Mutating a minibinder against a mercury-binding protein

The target is the periplasmic mercury ion-binding protein from Psychromonas.

Target sequence: MKKIFIILSLLMMANISLAAEQTVSLNVPTMTCPVCPFTVEKALKGVDGVISADVSFVGKMAKVTFDDQKITAAALTAATKNAGYPSTLKN

Starting binder: SDLEKLVRAGEALTDYIENGADPKDALKGIREFLSNARDVLAEAEKEIAKGELSEKEVKKDKRLMKKLKRLMKKHAKYEDVYAPIVAAANS

Predicted starting complex, target first:
């Protein structure tokens, strides 16, 4: 009886922890200069709820991991657009 | 670090310009570089002033800041070249 309650409690805590992160890729075709990725990275990392951003100049792409309980992908595309780099969600 | 990333981006921008960059893209990159460099220098000076960095870290950051300032002077000269060209193309 008590061991079953402990196992159920651990499972509930694990479920809460696993539901928070999502990773998406953004196409950012207007990164036409070698400094452009620095600006895009800074704009993305400035959004509350973004955990990481990896920006590729060659790929014209940003890979962003974020807390999906705080923000949606729309917040990411809005941030890059406001920085002068309109983006679209890949996939 | 932001210092290392921006120095590398500034060096890549020099190559980009000297290998025949489009004038509008060159000017965009130059202005983004100079704006980011002012911010990153201010942040680096603030971090050194906190006194929490090791002597080795301070020496490395000061060396990178000196290199960044040299790149800023170089790209400011490029801005003087490209700004009138882009302005004429837009008129």
């Amino acid at each position: 009886m008590k061991k079953i309650f402990i196992i159920l409690s651990l499972l509930m805590m694990a479920n809460i922890s696993l539901a928070a992160e999502q990773t998406v890729s953004l196409n950012v075709p207007t990164m036409t200069c070698p400094v452009c990725p620095f600006t895009v990275e800074k704009a993305l990392k400035g959004v509350d709820g973004v955990i990481s951003a990896d920006v590729s100049f060659v790929g014209k792409m940003a890979k962003v991991t974020f807390d999906d309980q705080k923000i949606t992908a729309a917040a990411l595309t809005a941030a890059t657009k406001n920085a002068g780099y309109p983006s679209t969600l890949k996939n | 670090s932001d210092l290392e990333k921006l120095v590398r981006a500034g060096e890549a921008l020099t190559d980009y310009i000297e290998n025949g960059a489009d004038p509008k893209d060159a000017l965009k990159g130059i202005r983004e570089f100079l704006s980011n460099a002012r911010d990153v220098l201010a942040e680096a000076e603030k971090e050194i002033a906190k006194g929490e960095l090791s002597e080795k870290e301070v020496k490395k950051d000061k060396r990178l800041m000196k290199k960044l300032k040299r790149l800023m002077k170089k790209h400011a000269k490029y801005e003087d070249v490209y700004a009138p060209i882009v302005a004429a193309a837009n008129s």

All structures and binding outcomes here are computed predictions, not measurements.

Problem: Round 1 mutates the binder's leucine 13 to tyrosine, glutamate 32 to asparagine and phenylalanine 33 to glutamine. All three original residues touch target Val35, and Glu32 hydrogen-bonds to target Thr39 and Tyr85. How would you characterise the outcome?

Solution: Greatly impaired predicted binding, with no reliable placement on the target. Disturbing both the cover over Val35 and those hydrogen bonds probably costs too much.

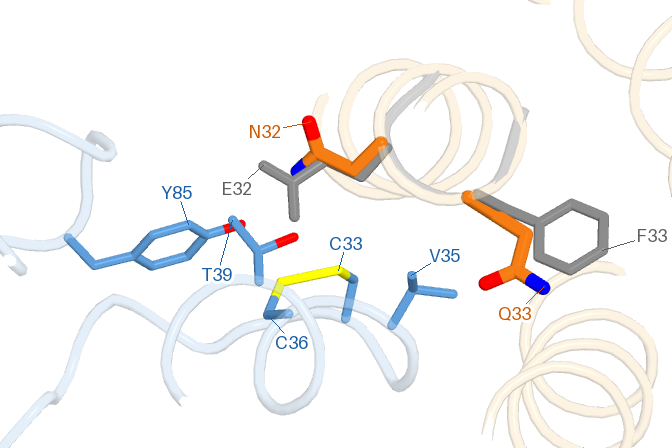
Glutamate 32 to asparagine and phenylalanine 33 to glutamine, overlaid on the earlier pose near target Val35, Thr39 and Tyr85, with old side chains gray, new ones orange and target residues blue. Here and below, any dashes link polar atoms that lie close in one sampled model; a bond that most other predictions lack is treated as absent in the text.

Problem: Round 2 changes leucine 6 to lysine and aspartate 25 to alanine. Leu6 rests against target Phe38, and Asp25 hydrogen-bonds to target Thr32. Better, worse or a tie?

Solution: Far worse, by prediction, and no convincing complex emerges. A charge beside the aromatic ring, the missing hydrogen bond, or both may be responsible.

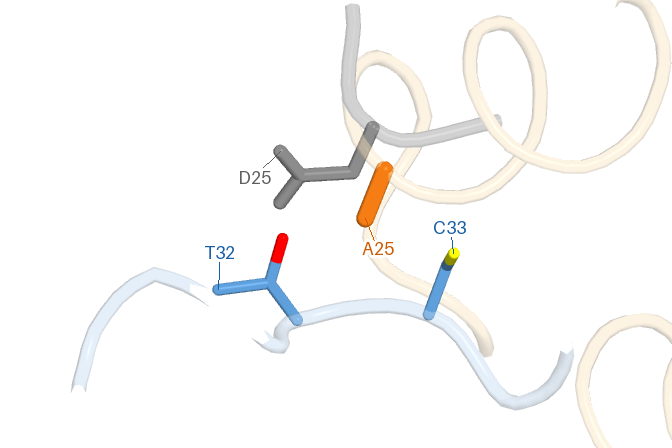
Aspartate 25 to alanine, beside target Thr32 and Cys33.

Problem: Round 3 takes alanine 12 to leucine and glycine 29 to valine. Ala12 grazes target Pro34, while Gly29 grazes target Cys33 and Val35. Stronger binder, weaker binder or no change?

Solution: A much weaker predicted binder. Leu12 meets Pro34 and Val29 meets Cys33, but binder Leu13 and Phe33 leave Val35, and binder Lys28 loses its hydrogen bond to the target's Thr30 backbone. The added bulk may prop the surfaces apart.

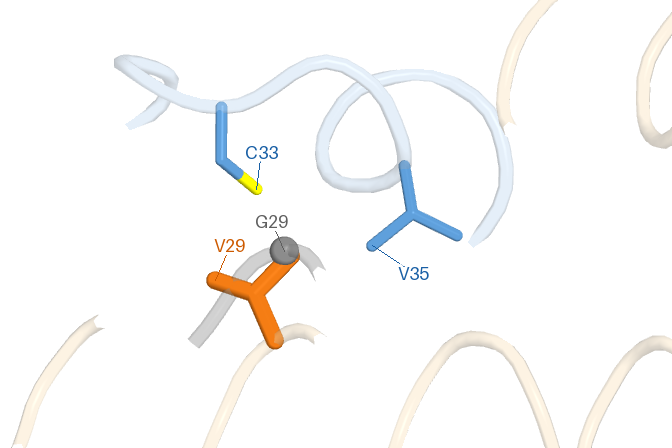
Glycine 29 to valine, beside target Cys33 and Val35.

Problem: Round 4 changes lysine 5 to arginine and valine 40 to methionine. Both originals touch target Phe38, and Lys5 forms a salt bridge with target Glu41, near target Lys45. Is this stronger than the running best, or weaker?

Solution: Weaker, the prediction says. Both replacements keep those contacts, but binder Asp2 loses Phe38, perhaps displaced by the larger side chains.

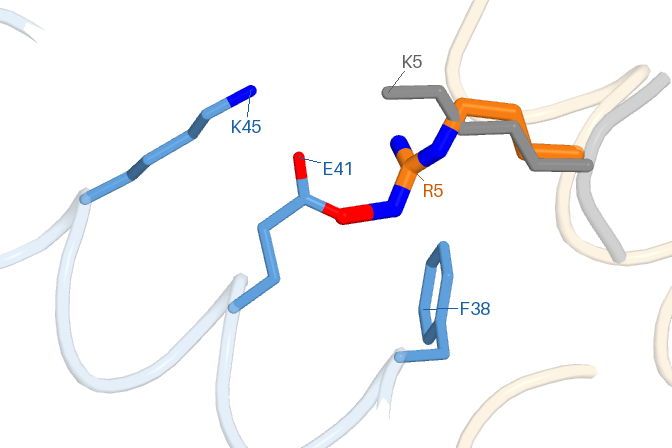
Lysine 5 to arginine, with target Phe38, Glu41 and Lys45.

Problem: Round 5 pairs leucine 6 to tyrosine with glycine 29 to valine. Leu6 contacts target Phe38, and Gly29 just reaches target Cys33 and Val35. Is the variant a weaker or stronger partner?

Solution: Much weaker, it appears, with no dependable computed pose. Crowding at either position is plausible.

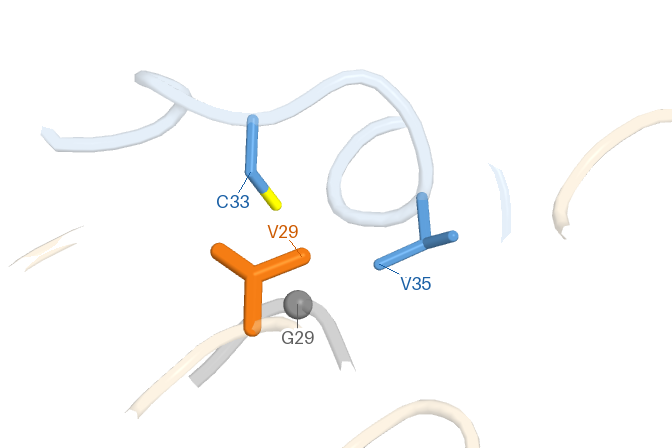
Glycine 29 to valine, near target Cys33 and Val35.

Problem: Round 6 brings alanine 12 to aspartate, asparagine 36 to isoleucine and glycine 51 to lysine. Ala12 brushes target Pro34, Asn36 touches target Phe38 and hydrogen-bonds to target Thr39, and Gly51 has no lasting contact. What happens to binding?

Solution: Predicted binding is impaired. Asp12 still only brushes Pro34, and Lys51 stays clear. Ile36 keeps Phe38 but cannot hydrogen-bond to Thr39, a possible cause.

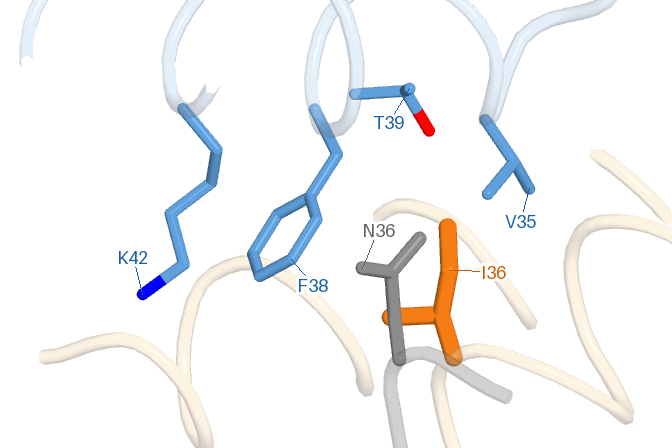
Asparagine 36 to isoleucine, near target Phe38 and Thr39.

Problem: Round 7 changes glutamate 18 to lysine, lysine 46 to alanine and lysine 66 to arginine. None of these positions steadily touches the target. Better, worse or a tie?

Solution: Better, by prediction, so this becomes the running best. The new residues make no steady contact either, leaving the gain unexplained by the interface.

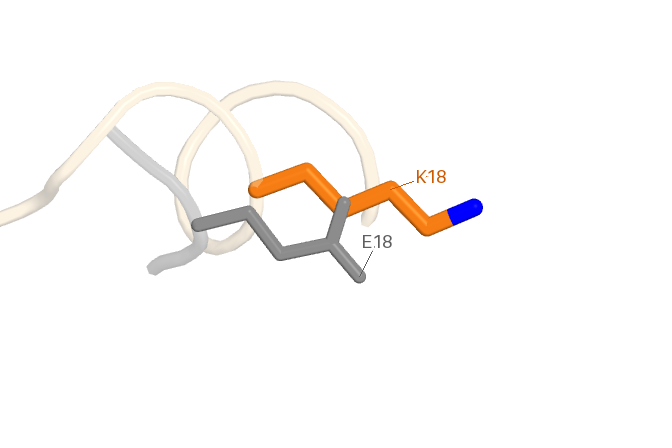
Glutamate 18 to lysine, with no target residue close enough to draw.

Problem: Round 8 takes lysine 5 to glutamine and glutamate 32 to arginine. Lys5 contacts target Phe38 and Glu41, while Glu32 touches target Val35 and hydrogen-bonds to target Thr39 and Tyr85. Stronger, weaker or no change?

Solution: A far weaker predicted binder, with no credible pose. Glutamine cannot form the salt bridge, and arginine's side chain cannot accept hydrogen bonds as glutamate's does. Either could matter.

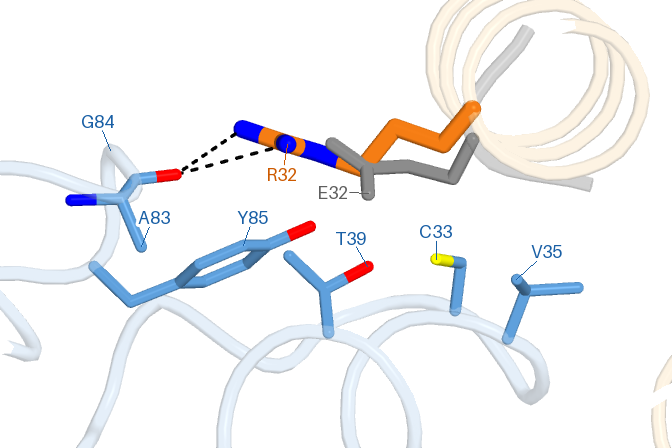
Glutamate 32 to arginine, near target Val35, Thr39 and Tyr85.

Problem: Round 9 changes alanine 9 to glutamine and phenylalanine 33 to tyrosine. Both originals sit against target Val35. Is this stronger than the running best, or weaker?

Solution: Much weaker in the prediction, which finds no settled complex. The space around Val35 seems ill-suited to larger, more polar groups.

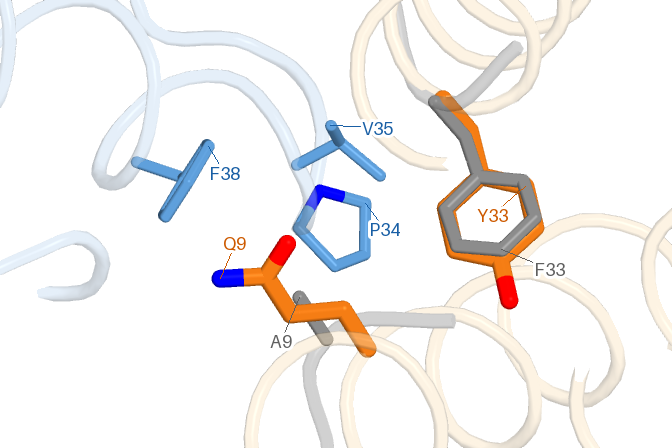
Alanine 9 to glutamine and phenylalanine 33 to tyrosine, around target Val35.

Problem: Round 10 mutates tyrosine 16 to phenylalanine and valine 40 to leucine. Tyr16 touches target Pro34 and hydrogen-bonds to the target's Thr32 backbone, and Val40 contacts target Phe38. A weaker or stronger partner?

Solution: Stronger, the computation suggests, and both mutations join the running best. Phe16 lies against target Cys33 and Pro34, Leu40 only skims Phe38, and binder Asp2 loses a salt bridge to target Lys42. Shedding the hydroxyl may let the ring settle better, though neither mutation is tested alone.

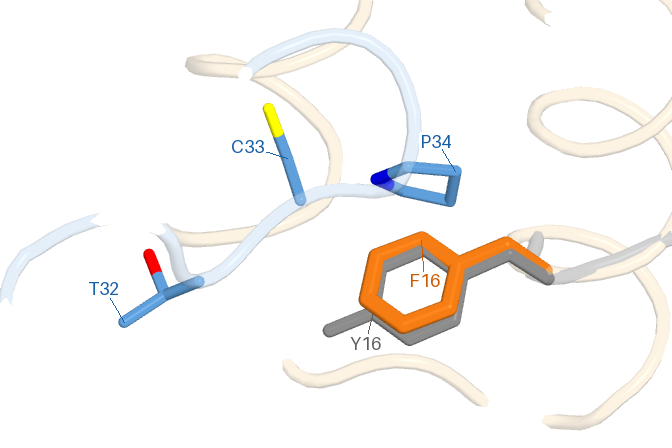
Tyrosine 16 to phenylalanine, with target Thr32, Cys33 and Pro34.

Problem: Round 11 changes lysine 5 to arginine and leucine 6 to valine. Both originals touch target Phe38, and Lys5 pairs with target Glu41. How does binding respond?

Solution: Predicted binding is greatly impaired. Those contacts survive, and binder Leu40 gains Phe38, so the contacts do not explain the drop.

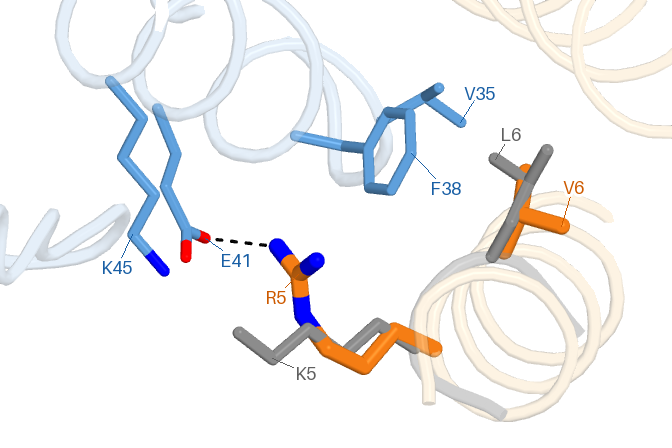
Lysine 5 to arginine and leucine 6 to valine, near target Phe38 and Glu41.

Problem: Round 12 takes leucine 6 to aspartate and phenylalanine 16 to leucine. Leu6 leans on target Phe38, and Phe16 on target Cys33 and Pro34. Better, worse or a tie?

Solution: Far worse, by prediction, with no trustworthy placement. A carboxylate is probably a poor neighbour for Phe38, and leucine lacks the flat ring that suits a proline.

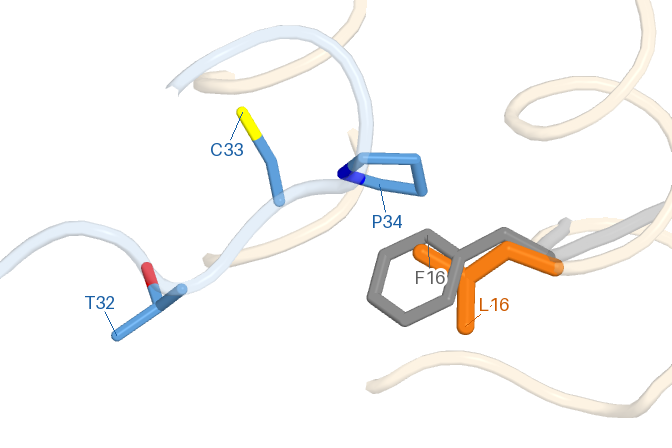
Phenylalanine 16 to leucine, overlaid on the earlier pose near target Cys33 and Pro34.

Problem: Round 13 changes phenylalanine 16 to tyrosine and aspartate 22 to serine. Phe16 touches target Cys33 and Pro34, while Asp22, in a loop, has no regular contact. Stronger, weaker or no change?

Solution: A weaker predicted binder. Tyr16 keeps Pro34 and regains the backbone hydrogen bond, but leaves Cys33, and binder Asp25 loses its bond to target Thr32. This fits a preference for phenylalanine, although Ser22 may contribute.

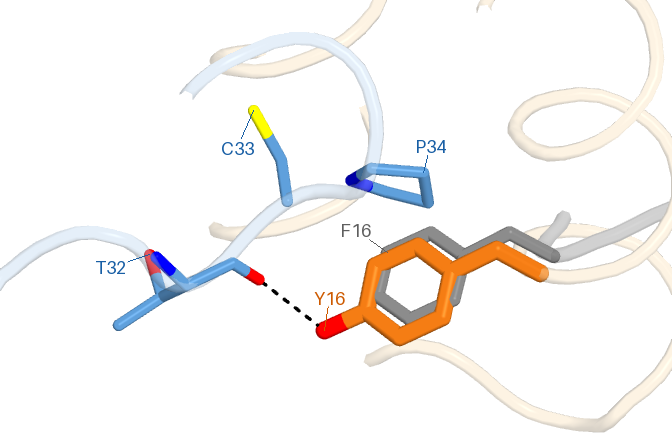
Phenylalanine 16 to tyrosine, with target Thr32, Cys33 and Pro34.

Problem: Round 14 combines leucine 6 to tryptophan, alanine 9 to glutamate and alanine 12 to lysine. The originals touch target Phe38, Val35 and, faintly, Pro34, respectively. Stronger than the running best, or weaker?

Solution: Much weaker, as modelled, and no clear pose results. Bulk and charge probably fit badly against this nonpolar patch.

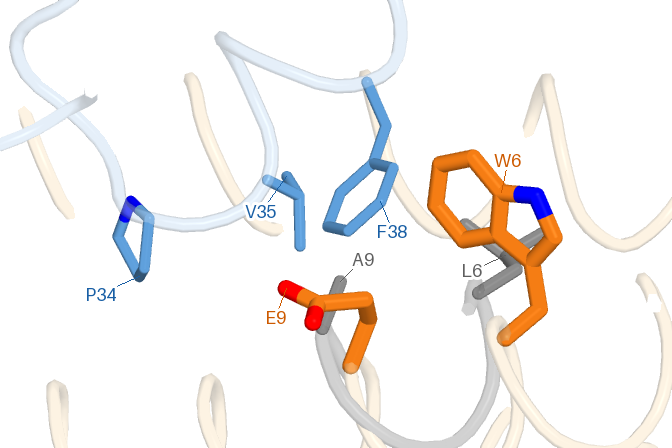
Leucine 6 to tryptophan and alanine 9 to glutamate, near target Val35 and Phe38.

Problem: Round 15 changes leucine 6 to valine, phenylalanine 16 to leucine and asparagine 36 to aspartate. Leu6 and Asn36 touch target Phe38, Asn36 hydrogen-bonds to target Thr39, and Phe16 covers target Cys33 and Pro34. A weaker or stronger partner?

Solution: Far weaker, it appears, without a reliable predicted complex. Two nonpolar side chains shrink and a charge arrives beside Phe38, and any of these could be costly.

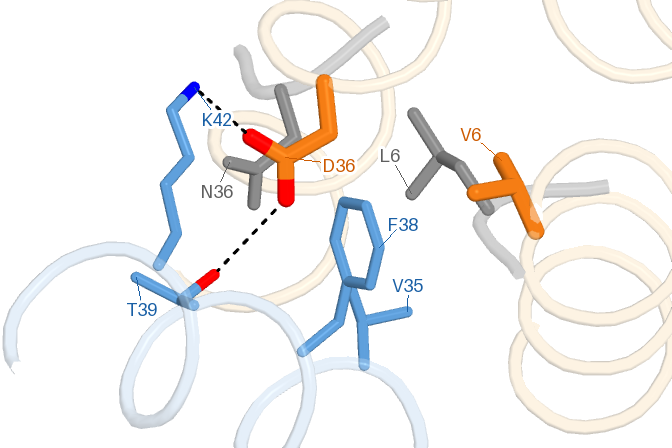
Asparagine 36 to aspartate and leucine 6 to valine, near target Phe38 and Thr39.

Problem: Round 16 mutates aspartate 2 to tryptophan and leucine 71 to methionine. Asp2 touches target Phe38, and Leu71 has no steady contact. How would you characterise the outcome?

Solution: Improved predicted binding, and both mutations enter the running best. Trp2 spreads over target Phe38, Glu41, Lys42 and Lys45, while Met71 stays off the interface. The broad ring likely helps by covering the lysines' hydrocarbon stems, though its effect is not isolated.

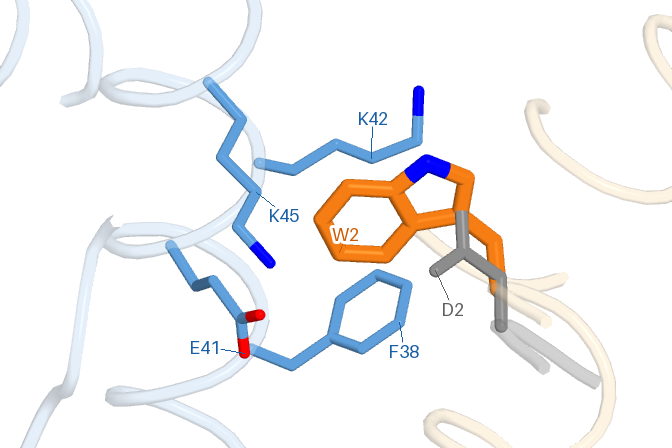
Aspartate 2 to tryptophan, with target Phe38, Glu41, Lys42 and Lys45.

Problem: Round 17 takes leucine 13 to tyrosine and phenylalanine 16 to tyrosine. Leu13 contacts target Val35, and Phe16 now contacts only target Pro34. Better, worse or a tie?

Solution: Far worse, by prediction. Both tyrosines touch Pro34, Tyr13 keeps Val35 and Tyr16 hydrogen-bonds to the target's Thr32 backbone, but binder Ala9 loses Val35. The extra bulk may lift the first helix away.

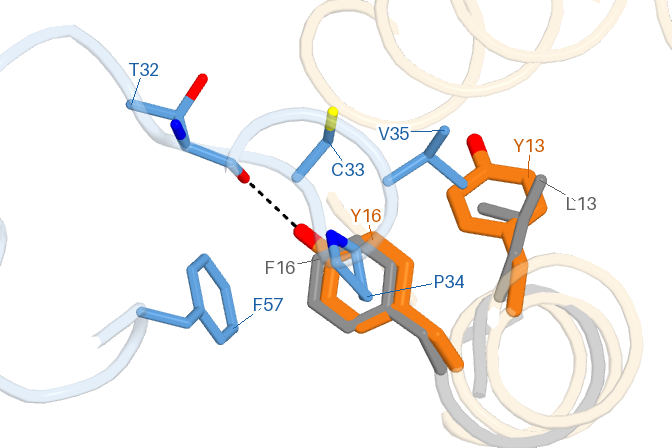
Phenylalanine 16 to tyrosine and leucine 13 to tyrosine, near target Thr32, Pro34 and Val35.

Problem: Round 18 changes tryptophan 2 to arginine, alanine 12 to aspartate and phenylalanine 16 to valine. Trp2 covers target Phe38, Glu41, Lys42 and Lys45, Ala12 grazes target Pro34, and Phe16 rests on it. Stronger, weaker or no change?

Solution: A much weaker predicted binder. Arg2 retains only Phe38, Asp12 and Val16 touch Pro34, and Lys42 switches its salt bridge from binder Glu43 to binder Asp39. Losing two aromatic surfaces is a likely cause.

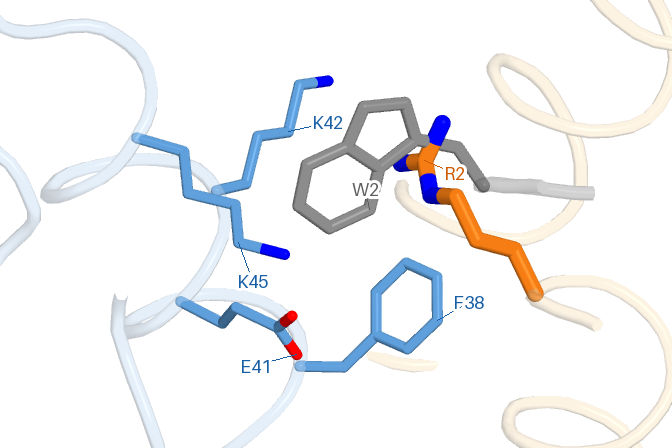
Tryptophan 2 to arginine, with target Phe38, Glu41, Lys42 and Lys45.

Problem: Round 19 changes lysine 5 to glutamine and asparagine 36 to methionine. Both originals touch target Phe38, with Lys5 bridging to target Glu41 and Asn36 hydrogen-bonding to target Thr39. Stronger than the running best, or weaker?

Solution: Weaker, the prediction says. Both replacements keep Phe38, but the salt bridge and hydrogen bond disappear, suggesting that packing alone is insufficient here.

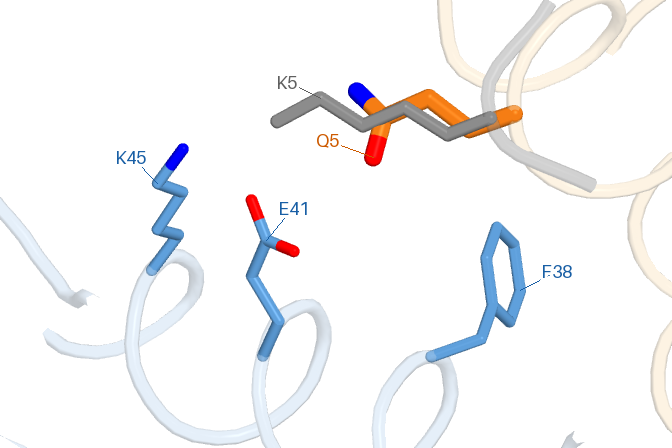
Lysine 5 to glutamine, with target Phe38, Glu41 and Lys45.

The overall best is the round 16 design, which also carries the mutations from rounds 7 and 10. It is predicted to bind far better than the start, with a confidently modelled interface.

Final binder: SWLEKLVRAGEALTDFIKNGADPKDALKGIREFLSNARDLLAEAEAEIAKGELSEKEVKKDKRLMRKLKRMMKKHAKYEDVYAPIVAAANS

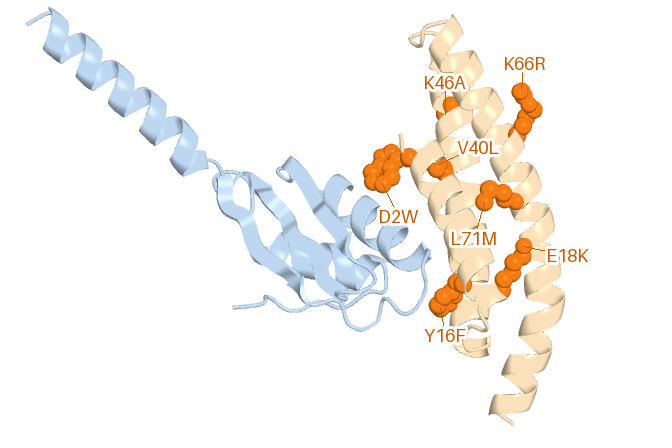
The final complex, with the target pale blue, the binder pale orange and side chains that differ from the start as orange spheres.

So what does this target want? The predictions favor close nonpolar cover of its Pro34, Val35 and Phe38. On the binder, that means phenylalanine at 16 for Pro34, Ala9, Leu13 and Phe33 around Val35, and leucine at 6 and a broad tryptophan at 2 for Phe38.

They also favor keeping the surrounding polar pairs: binder Lys5 with target Glu41, binder Glu32 with target Thr39 and Tyr85, and binder Asn36 with target Thr39. Binder Lys28 and Glu43, never mutated, pair with the target's Thr30 backbone and Lys42.

The predictions disfavor larger residues at binder positions 9, 12, 13 and 29, replacing Leu6, and adding charges or hydroxyls against the nonpolar patch. Since every round combines mutations, these preferences for individual positions remain inferences.